# Designing a two-helix binder against a WXG100 family type VII secretion target

The target is a WXG100 family type VII secretion target from Pseudobutyrivibrio.

Target sequence: MSAELDELMVNLTSLKSDINKLKKVSRDLSHISSINSSLSSSQGSAKEALDKELTSIKNAGLAYKAAIDDLVADLEMAEQRFKSTDERLAGIYRK

Starting binder: MDEIDDFIKGLKKLKKGIDYAIKVIESYDGDVSESELIDFRDNYLIPLDKPFRKPYPKLAKLIEEAKKK

The predicted pose of the binder on its target:
């Protein structure tokens, strides 16, 4: 029982650290939304093709950012449930 | 824990790959051949998902458990 509580506390610390790492990646991806979809400095016949490829990269990056944000929400829910279990188990041990 | 750390490492590689792909596109000086666009797709776009072509069953189970109750 106390080994199980210690393992839960280590897992909560590790989970919080992973949540924070994921939030950092999501913030680092946020600059993609501000990149222009049109290469205004581009000239000639390749501009339309380059704009298409830039749009594809932006769409991919934004899809990954959205998936990371959804994952963070799920992991924060898991963190809350583990904390509730930990508090309940800690209450048992105080008796 | 190793699996979730590997997943996060994959996301960091993805971010670096996106940043580099944007730099490559921005380096084209207003002209690009069809061959260069094909090489760009094959070398900088398609590989972006390479870290995620394997399953992450521990992560999936953690999410599943979090959604119960």
């Amino acid at each position: 029982m106390s080994a199980e509580l210690d393992e839960l506390m280590v897992n909560l610390t590790s989970l919080k650290s992973d949540i924070n790492k994921l939030k950092k990646v999501s913030r680092d991806l946020s600059h993609i939304s501000s990149i222009n979809s049109s290469l205004s400095s581009s000239q000639g016949s390749a501009k339309e093709a380059l704009d298409k490829e830039l749009t594809s990269i932006k769409n991919a990056g934004l899809a990954y950012k959205a998936a990371i944000d959804d994952l963070v929400a799920d992991l924060e829910m898991a963190e809350q449930r583990f904390k509730s279990t930990d508090e309940r188990l800690a209450g048992i041990y105080r008796k | 824990m190793d699996e979730i750390d590997d997943f996060i490492k994959g996301l960091k590689k993805l971010k670096k790959g996106i940043d580099y792909a944007i730099k490559v596109i921005e380096s084209y000086d207003g002209d690009v051949s069809e061959s260069e666009l094909i090489d760009f797709r094959d070398n900088y776009l398609i590989p972006l998902d390479k870290p995620f072509r394997k399953p992450y069953p521990k992560l999936a189970k953690l999410i599943e458990e979090a959604k119960k109750k």

Every structure here is modelled, and each effect on binding is a computational call, resting on how a structure prediction model scored the interface; nothing was measured.

## 1. Ile4Tyr/Leu59Phe/Glu65Tyr/Lys67Tyr

Give me a call on Ile4Tyr/Leu59Phe/Glu65Tyr/Lys67Tyr in the starting binder, which serves as the working design: keep, cut, or indifferent? Ile4, on helix 1, rests against target Asp18. On helix 2, Leu59 meets target Leu71, Glu65 grazes target Arg81, and Lys67 forms a salt bridge with target Asp74.

Cut; binding is predicted to worsen, and the working design stays unchanged. The model settles on no reliable placement, so there are no new contacts to read. One likely cost is the salt bridge, since tyrosine has no positive charge to offer Asp74.

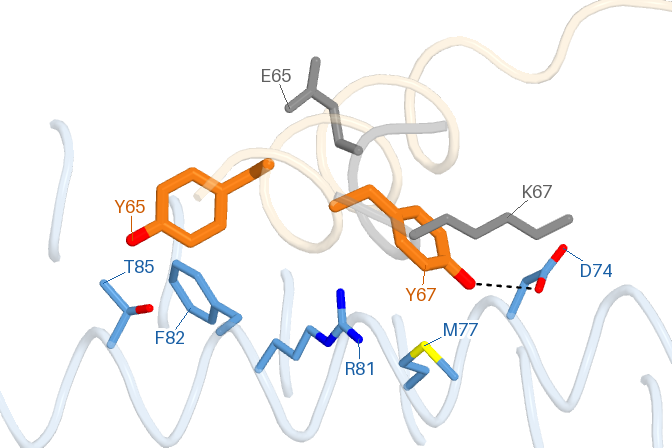
Close-up of Glu65Tyr and Lys67Tyr, old side chains gray, new ones orange, and target residues Asp74, Met77, Arg81, Phe82 and Thr85 blue. Here and below, any dashes link polar atoms that lie close in one sampled model; the text goes by what most predictions agree on, which may be fewer bonds.

## 2. Ile22Phe/Pro55Asn

Does Ile22Phe/Pro55Asn impair binding of this binder to the target? Ile22, on helix 1, sits among target Ile35, Leu54 and Ile57. Pro55, on helix 2, has no steady contact with the target.

Yes, binding is predicted to be impaired, and neither mutation is carried forward. The modelled interface is too uncertain to show what Phe22 or Asn55 would touch. The contacts don't explain the loss, and nothing here separates the two mutations.

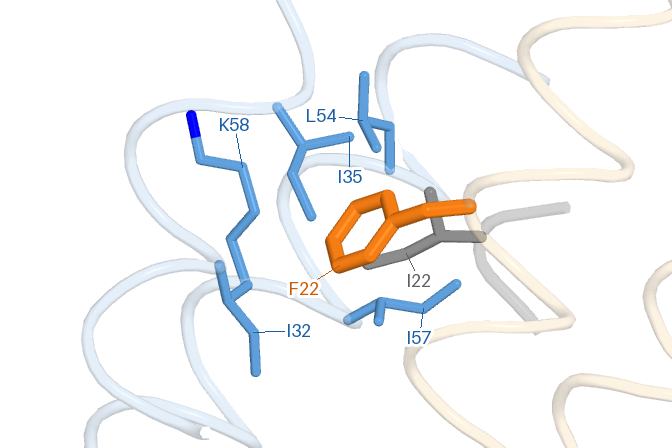
Close-up of Ile22Phe with target residues Ile32, Ile35, Leu54, Ile57 and Lys58.

## 3. Ile22Lys/Lys69Ser

Could you be kind and say whether after Ile22Lys/Lys69Ser the binder is predicted to attach to the target better than before? Ile22 is still the helix 1 residue set among target Ile35, Leu54 and Ile57. Lys69, in the loop at the binder's far end, only just reaches target Arg81.

No, it is predicted to attach much less well, and the working design is kept as it was. No dependable new contacts emerge. A plausible reason is that Lys22 brings a charge into a greasy cluster that offers it no partner.

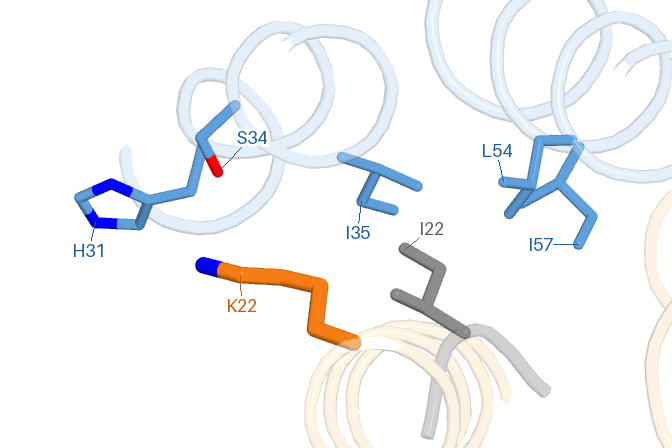
Close-up of Ile22Lys with target residues His31, Ser34, Ile35, Leu54 and Ile57.

## 4. Ile22Phe/Lys69Leu

I'm curious, and would appreciate your insight, about whether Ile22Phe/Lys69Leu is predicted to hold the target more firmly than the working design does. Ile22 touches target Ile35, Leu54 and Ile57; Lys69 lies at the edge of target Arg81, a residue of like charge.

Yes, more firmly, by prediction, and both mutations join the working design. Phe22 keeps its three partners and adds target Lys58, while Leu69 now lies against target Arg81 and Phe82. The predicted gain probably reflects greater hydrophobic contact. The two mutations can't be credited separately, and Phe22 also appears in the weaker pair of round 2.

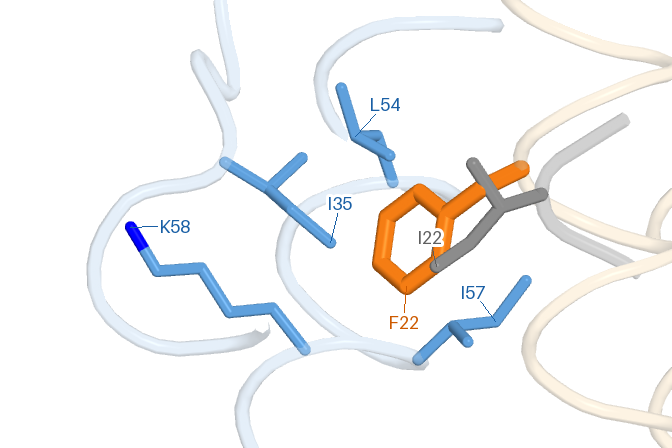
Close-up of Ile22Phe with target residues Ile35, Leu54, Ile57 and Lys58.

## 5. Ile4Lys/Ile18Gly/Tyr28Thr/Ile38Ala

Give me a call on Ile4Lys/Ile18Gly/Tyr28Thr/Ile38Ala: keep, cut, or indifferent? On helix 1, Ile4 touches target Asp18 and Leu22, Ile18 touches target Ile32 and Ile57, and Tyr28 has no steady partner. Ile38, on helix 2, leans on target Glu53.

Cut; binding is predicted to worsen greatly, and all four are dropped. The model gives no trustworthy picture of the new contacts. Ile18Gly may matter, because glycine has no side chain with which to fill the space beside Ile32 and Ile57, but the four changes came together.

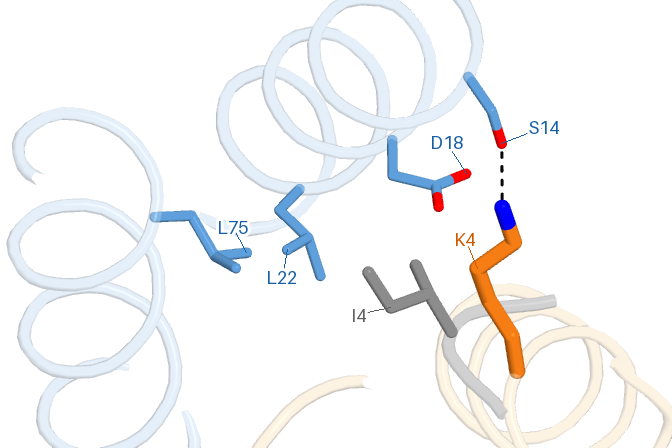
Close-up of Ile4Lys with target residues Ser14, Asp18, Leu22 and Leu75.

## 6. Phe7Gln/Leu11Val/Ile38Leu/Ile63Leu

Does Phe7Gln/Leu11Val/Ile38Leu/Ile63Leu impair binding of this binder to the target? On helix 1, Phe7 lies against target Leu22 and Leu71, and Leu11 against target Val25 and Ile68. On helix 2, Ile38 meets target Glu53, and Ile63 meets target Asp74 and Leu75.

Yes, binding is predicted to be badly impaired, so the working design is unchanged. The new side chains have no clear modelled positions. Phe7Gln is the sharpest change in chemistry, and a polar group facing two leucines is a likely burden, though its share can't be isolated.

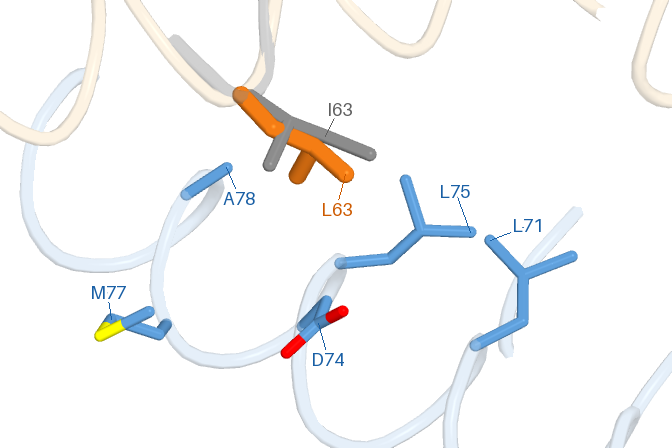
Close-up of Ile63Leu with target residues Leu71, Asp74, Leu75, Met77 and Ala78.

## 7. Leu62Val/Ala66Gln

Could you be kind and say whether after Leu62Val/Ala66Gln the binder is predicted to attach to the target better than before? Both residues are on helix 2. Leu62 touches target Phe82; Ala66 nestles against target Met77, Ala78 and Phe82, and its backbone hydrogen-bonds to target Arg81.

No, it is predicted to attach far less well, and both mutations are set aside. The new contacts can't be read with confidence. Ala66 is small and closely surrounded, so the longer glutamine may crowd its neighbours.

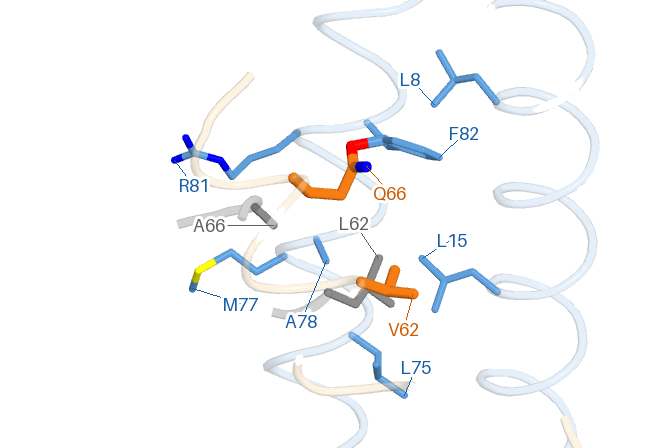
Close-up of Leu62Val and Ala66Gln with target residues Leu8, Leu15, Leu75, Met77, Ala78, Arg81 and Phe82.

## 8. Phe7His/Ala21Gln/Arg41Glu/Ala66Val

I'm curious, and would appreciate your insight, about whether Phe7His/Ala21Gln/Arg41Glu/Ala66Val is predicted to hold the target more firmly than the working design does. Phe7 faces target Leu22 and Leu71, and Ala21, also on helix 1, touches nothing steadily. On helix 2, Arg41 forms a salt bridge with target Glu53, and Ala66 sits by target Met77, Ala78 and Phe82, with its backbone hydrogen-bonded to target Arg81.

No, much less firmly, by prediction; the working design stands. No reliable arrangement is modelled for the new residues. Arg41Glu probably hurts, since it replaces an attraction to Glu53 with a negative charge facing another.

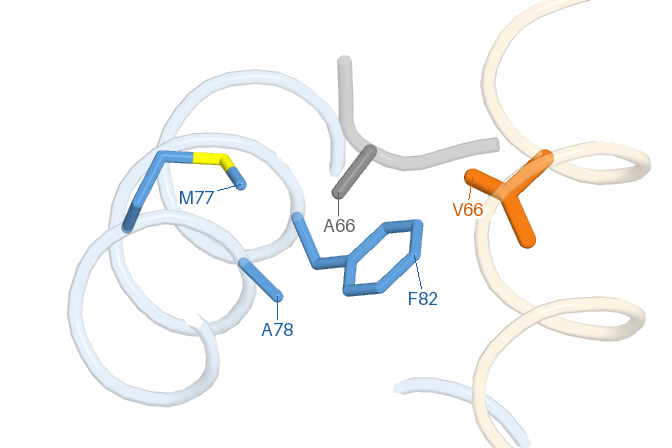
Close-up of Ala66Val, the variant laid onto the earlier design's pose, with target residues Met77, Ala78 and Phe82.

## 9. Leu14Lys/Ile25Phe/Leu45Met/Leu59Met

Give me a call on Leu14Lys/Ile25Phe/Leu45Met/Leu59Met: keep, cut, or indifferent? On helix 1, Leu14 lies against target Tyr64 and Ile25 against target Leu54. On helix 2, Leu45 meets target Ile57 and Leu59 meets target Leu71.

Cut; binding is predicted to worsen, and none of the four is retained. Lys14 still touches Tyr64 and hydrogen-bonds to it, Phe25 adds target Leu50, Met45 adds target Glu53 and Ser56, and Met59 moves from Leu71 to target Leu75. Elsewhere, binder Arg41 loses its salt bridge with target Glu53, which may outweigh these local gains.

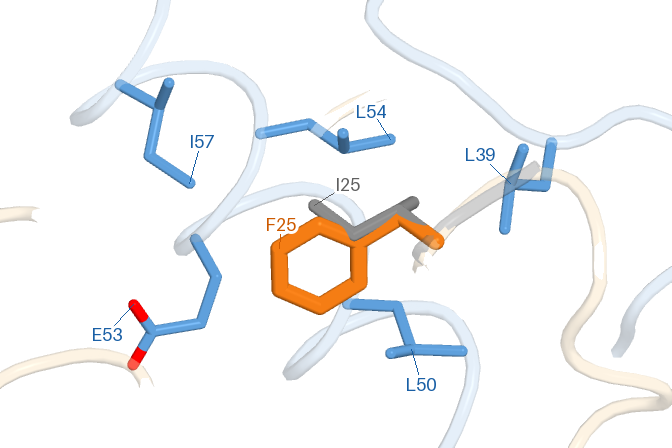
Close-up of Ile25Phe with target residues Leu39, Leu50, Glu53, Leu54 and Ile57.

## 10. Met1Ile/Asp49Asn

Does Met1Ile/Asp49Asn impair binding of this binder to the target? Met1, in the leading loop, hydrogen-bonds to target Asp18 through its backbone. Asp49, on helix 2, touches target Tyr64 and hydrogen-bonds to it.

Yes, binding is predicted to be severely impaired, and the working design keeps Met1 and Asp49. No firm new contacts can be described. The old ones don't account for so large a drop: isoleucine still has a backbone, and asparagine can still hydrogen-bond.

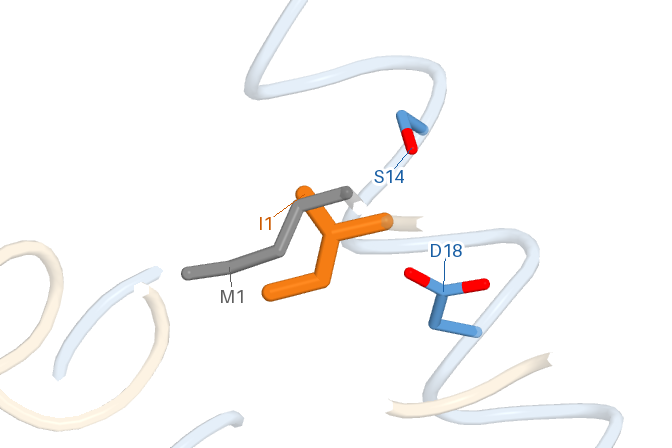
Close-up of Met1Ile with target residues Ser14 and Asp18.

## 11. Leu14Ile/Phe22Trp

Could you be kind and say whether after Leu14Ile/Phe22Trp the binder is predicted to attach to the target better than before? Both sit on helix 1. Leu14 rests on target Tyr64, while Phe22 touches target Ile35, Leu54, Ile57 and Lys58.

No, it is predicted to attach much less well, and both changes are discarded. The model offers no settled view of either new side chain. Tryptophan may simply be too bulky for the space phenylalanine occupies, although Leu14Ile could share the blame.

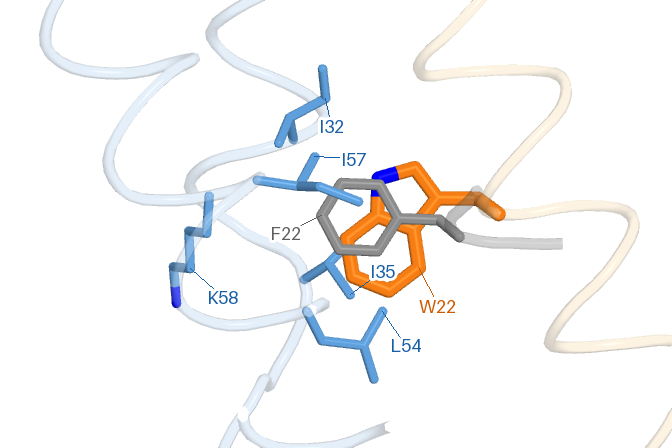
Close-up of Phe22Trp with target residues Ile32, Ile35, Leu54, Ile57 and Lys58.

## 12. Arg41Tyr/Leu62Ile

I'm curious, and would appreciate your insight, about whether Arg41Tyr/Leu62Ile is predicted to hold the target more firmly than the working design does. Both are on helix 2: Arg41 forms a salt bridge with target Glu53, and Leu62 touches target Phe82.

No, less firmly, by prediction, so Arg41 and Leu62 remain. Tyr41 still touches Glu53 and Ile62 still touches Phe82, but binder Ile4 loses target Leu22 and binder Leu37 loses Glu53. The missing salt bridge is a likely part of the cost, as tyrosine can't supply arginine's positive charge.

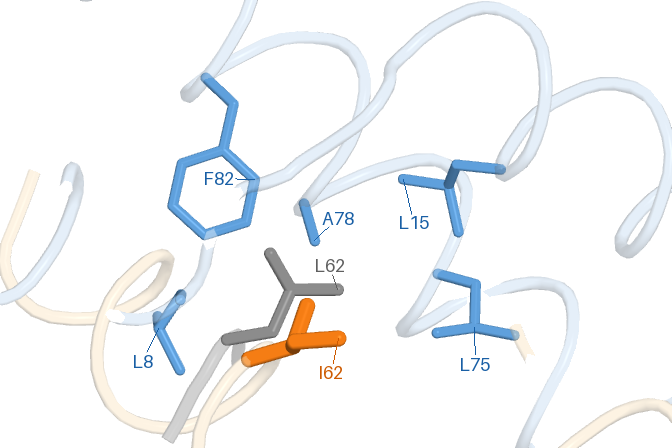
Close-up of Leu62Ile with target residues Leu8, Leu15, Leu75, Ala78 and Phe82.

## 13. Met1Phe/Phe7Ile/Leu37Thr/Leu59Ile

Give me a call on Met1Phe/Phe7Ile/Leu37Thr/Leu59Ile: keep, cut, or indifferent? Met1's backbone hydrogen-bonds to target Asp18, and Phe7 lies on target Leu22 and Leu71. On helix 2, Leu37 touches target Leu50 and Glu53, and Leu59 touches target Leu71.

Cut; binding is predicted to worsen, and the working design carries on without them. Phe1 keeps the backbone bond, but Ile7 and Ile59 make only fleeting contacts, and Thr37 holds Leu50 alone. Smaller side chains at positions 7 and 37 probably leave less hydrophobic contact.

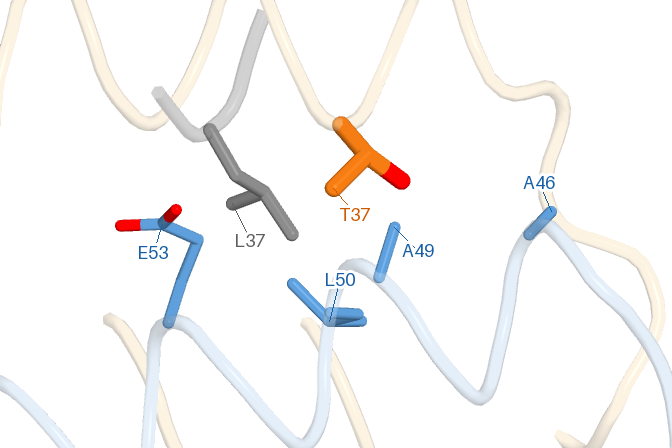
Close-up of Leu37Thr with target residues Ala46, Ala49, Leu50 and Glu53.

## 14. Met1Ile/Asp5Glu/Asp19Thr/Ile25Met

Does Met1Ile/Asp5Glu/Asp19Thr/Ile25Met impair binding of this binder to the target? Met1's backbone bonds to target Asp18. On helix 1, Asp5 pairs with target Lys21 despite lying near like-charged Asp18, Asp19 hydrogen-bonds to target His31, and Ile25 touches target Leu54.

Yes, binding is predicted to be strongly impaired, and all four are rejected. The new contacts remain unresolved. Losing Asp19's negative charge beside His31 may contribute, but no single mutation can be held responsible.

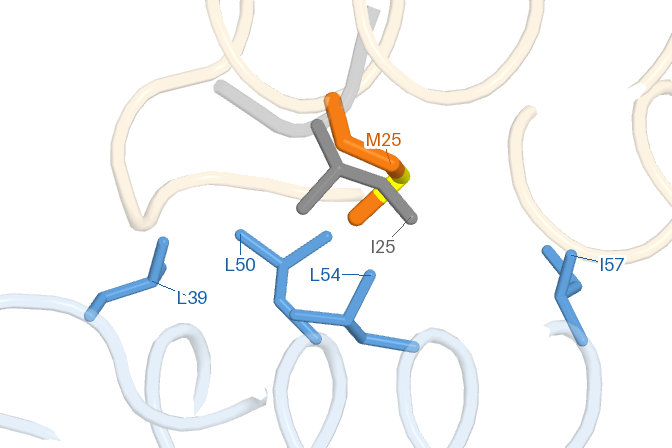
Close-up of Ile25Met, the variant laid onto the earlier design's pose, with target residues Leu39, Leu50, Leu54 and Ile57.

## 15. Ile25Lys/Ile46Lys/Phe52Leu/Ile63Leu

Could you be kind and say whether after Ile25Lys/Ile46Lys/Phe52Leu/Ile63Leu the binder is predicted to attach to the target better than before? Ile25, on helix 1, touches target Leu54. On helix 2, Ile46 has no steady partner, Phe52 meets target Tyr64 and Ala67, and Ile63 meets target Asp74 and Leu75.

Yes, it is predicted to attach far better, and all four enter the working design. The binder shifts on the target. Lys25 hydrogen-bonds to the backbone of target Asn36 and Ser38 and also touches Ser37, Leu39 and Leu54. Leu52 bonds to Tyr64 through its own backbone, Leu63 reaches target Asp70 and Leu71, and Lys46 still touches nothing. Lys25's polar end probably suits this loop better than isoleucine did, though the predicted gain belongs to the set.

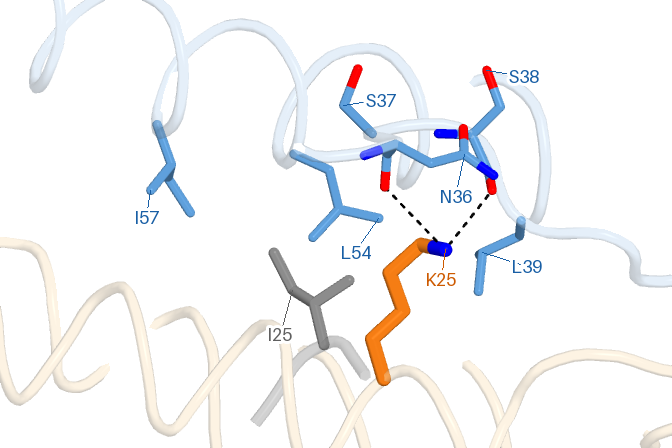
Close-up of Ile25Lys with target residues Asn36, Ser37, Ser38, Leu39, Leu54 and Ile57.

## 16. Asp19Asn/Val32Glu/Phe40Tyr/Leu69Lys

I'm curious, and would appreciate your insight, about whether Asp19Asn/Val32Glu/Phe40Tyr/Leu69Lys is predicted to hold the target more firmly than the working design does. Asp19 hydrogen-bonds to target His31, and Val32, in the loop between the helices, skims target Ser41. Phe40, on helix 2, meets target Leu54. Leu69 touches target Ala78 and Phe82, and its backbone bonds to target Arg81.

No, far less firmly, by prediction; the working design is untouched. The modelled contacts are too unsure to report. Leu69Lys likely hurts by trading a greasy side chain for a positive charge near Arg81.

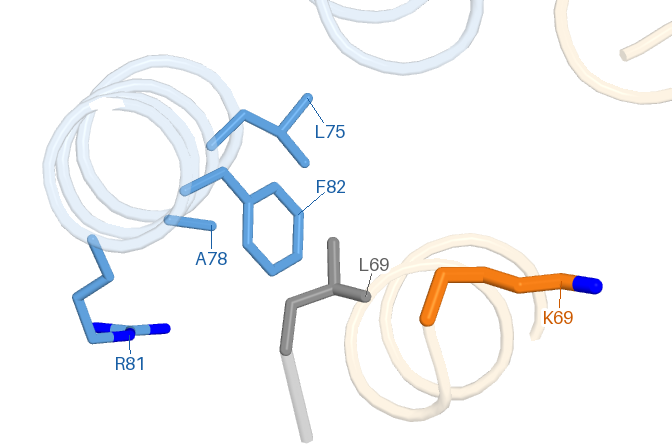
Close-up of Leu69Lys, the variant laid onto the earlier design's pose, with target residues Leu75, Ala78, Arg81 and Phe82.

## 17. Ile8Val/Leu11Asp/Lys25Arg/Arg53Glu

Give me a call on Ile8Val/Leu11Asp/Lys25Arg/Arg53Glu: keep, cut, or indifferent? On helix 1, Ile8 touches target Lys21, Leu22 and Val25, Leu11 touches target Val25, Tyr64 and Ile68, and Lys25 bonds to the backbone of target Asn36 and Ser38. Arg53, on helix 2, brushes target Tyr64.

Cut; binding is predicted to worsen greatly, and none is adopted. The binder shifts again. Val8 keeps only a light touch on Val25, Arg25 keeps the bond to Asn36 but not Ser38, and Glu53 touches nothing steadily. Asp11 is a likely burden: it puts a negative charge in a mostly hydrophobic spot, near target Asp28.

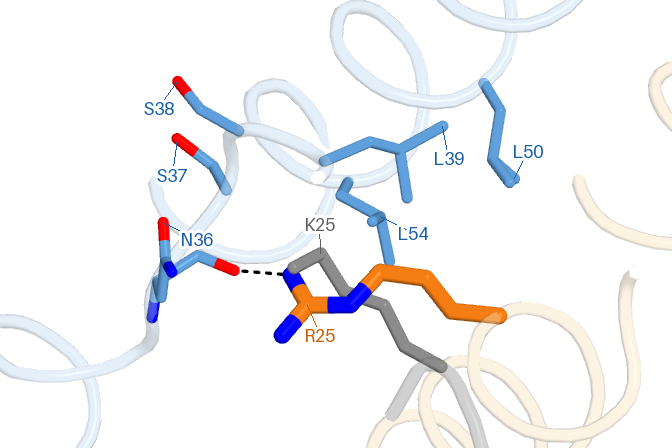
Close-up of Lys25Arg with target residues Asn36, Ser37, Ser38, Leu39, Leu50 and Leu54.

## The design that comes out ahead

The overall best is the working design from round 15, predicted to bind far better than the start. It carries Ile22Phe, Ile25Lys, Ile46Lys, Phe52Leu, Ile63Leu and Lys69Leu.

Final binder: MDEIDDFIKGLKKLKKGIDYAFKVKESYDGDVSESELIDFRDNYLKPLDKPLRKPYPKLAKLLEEAKKL

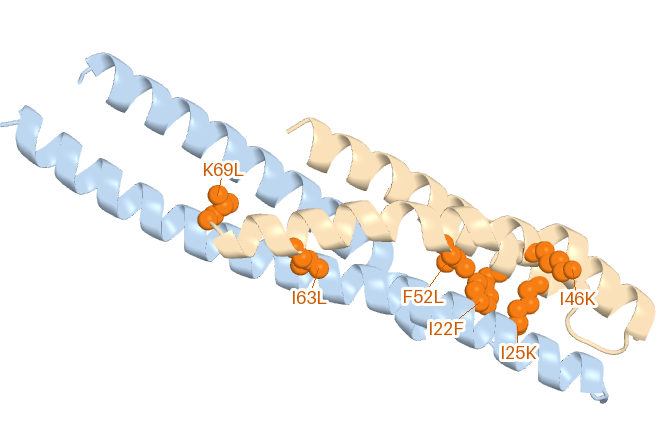
The whole final complex, target pale blue and binder pale orange, with the side chains that differ from the start as orange spheres.

## What this target wants from a binder

The predictions favor a hydrophobic spine along helix 1. Ile4, Ile8, Leu11, Leu14 and Ile18 meet the target's helices, and every set that altered one of them did worse. Phe7 belongs here too: glutamine, histidine and isoleucine all appeared in losing sets. At position 22, phenylalanine is the best choice seen, though it lost once beside Pro55Asn; the sets with lysine or tryptophan there fell far behind.

Near the target's loop, polar reach seems useful. Lys25 can bond to the backbone of Asn36 and Ser38, and the sets with phenylalanine, methionine or arginine there all lost. Asp19, beside target His31, is also best left alone on this evidence.

On helix 2, the predictions favor leucine at 37, 59 and 62, and small alanine at 66, where glutamine and valine both came with large losses. Leucine at 63 was part of one strong gain and one strong loss, so its value may depend on its company. At the far end, leucine at 69 suits target Ala78 and Phe82 better than lysine seems to.

What to avoid, then, is charge buried among greasy residues, like charges facing each other, and bulk where the fit is close. Most mutations were tried in groups, so these are leanings to test one at a time, not settled rules.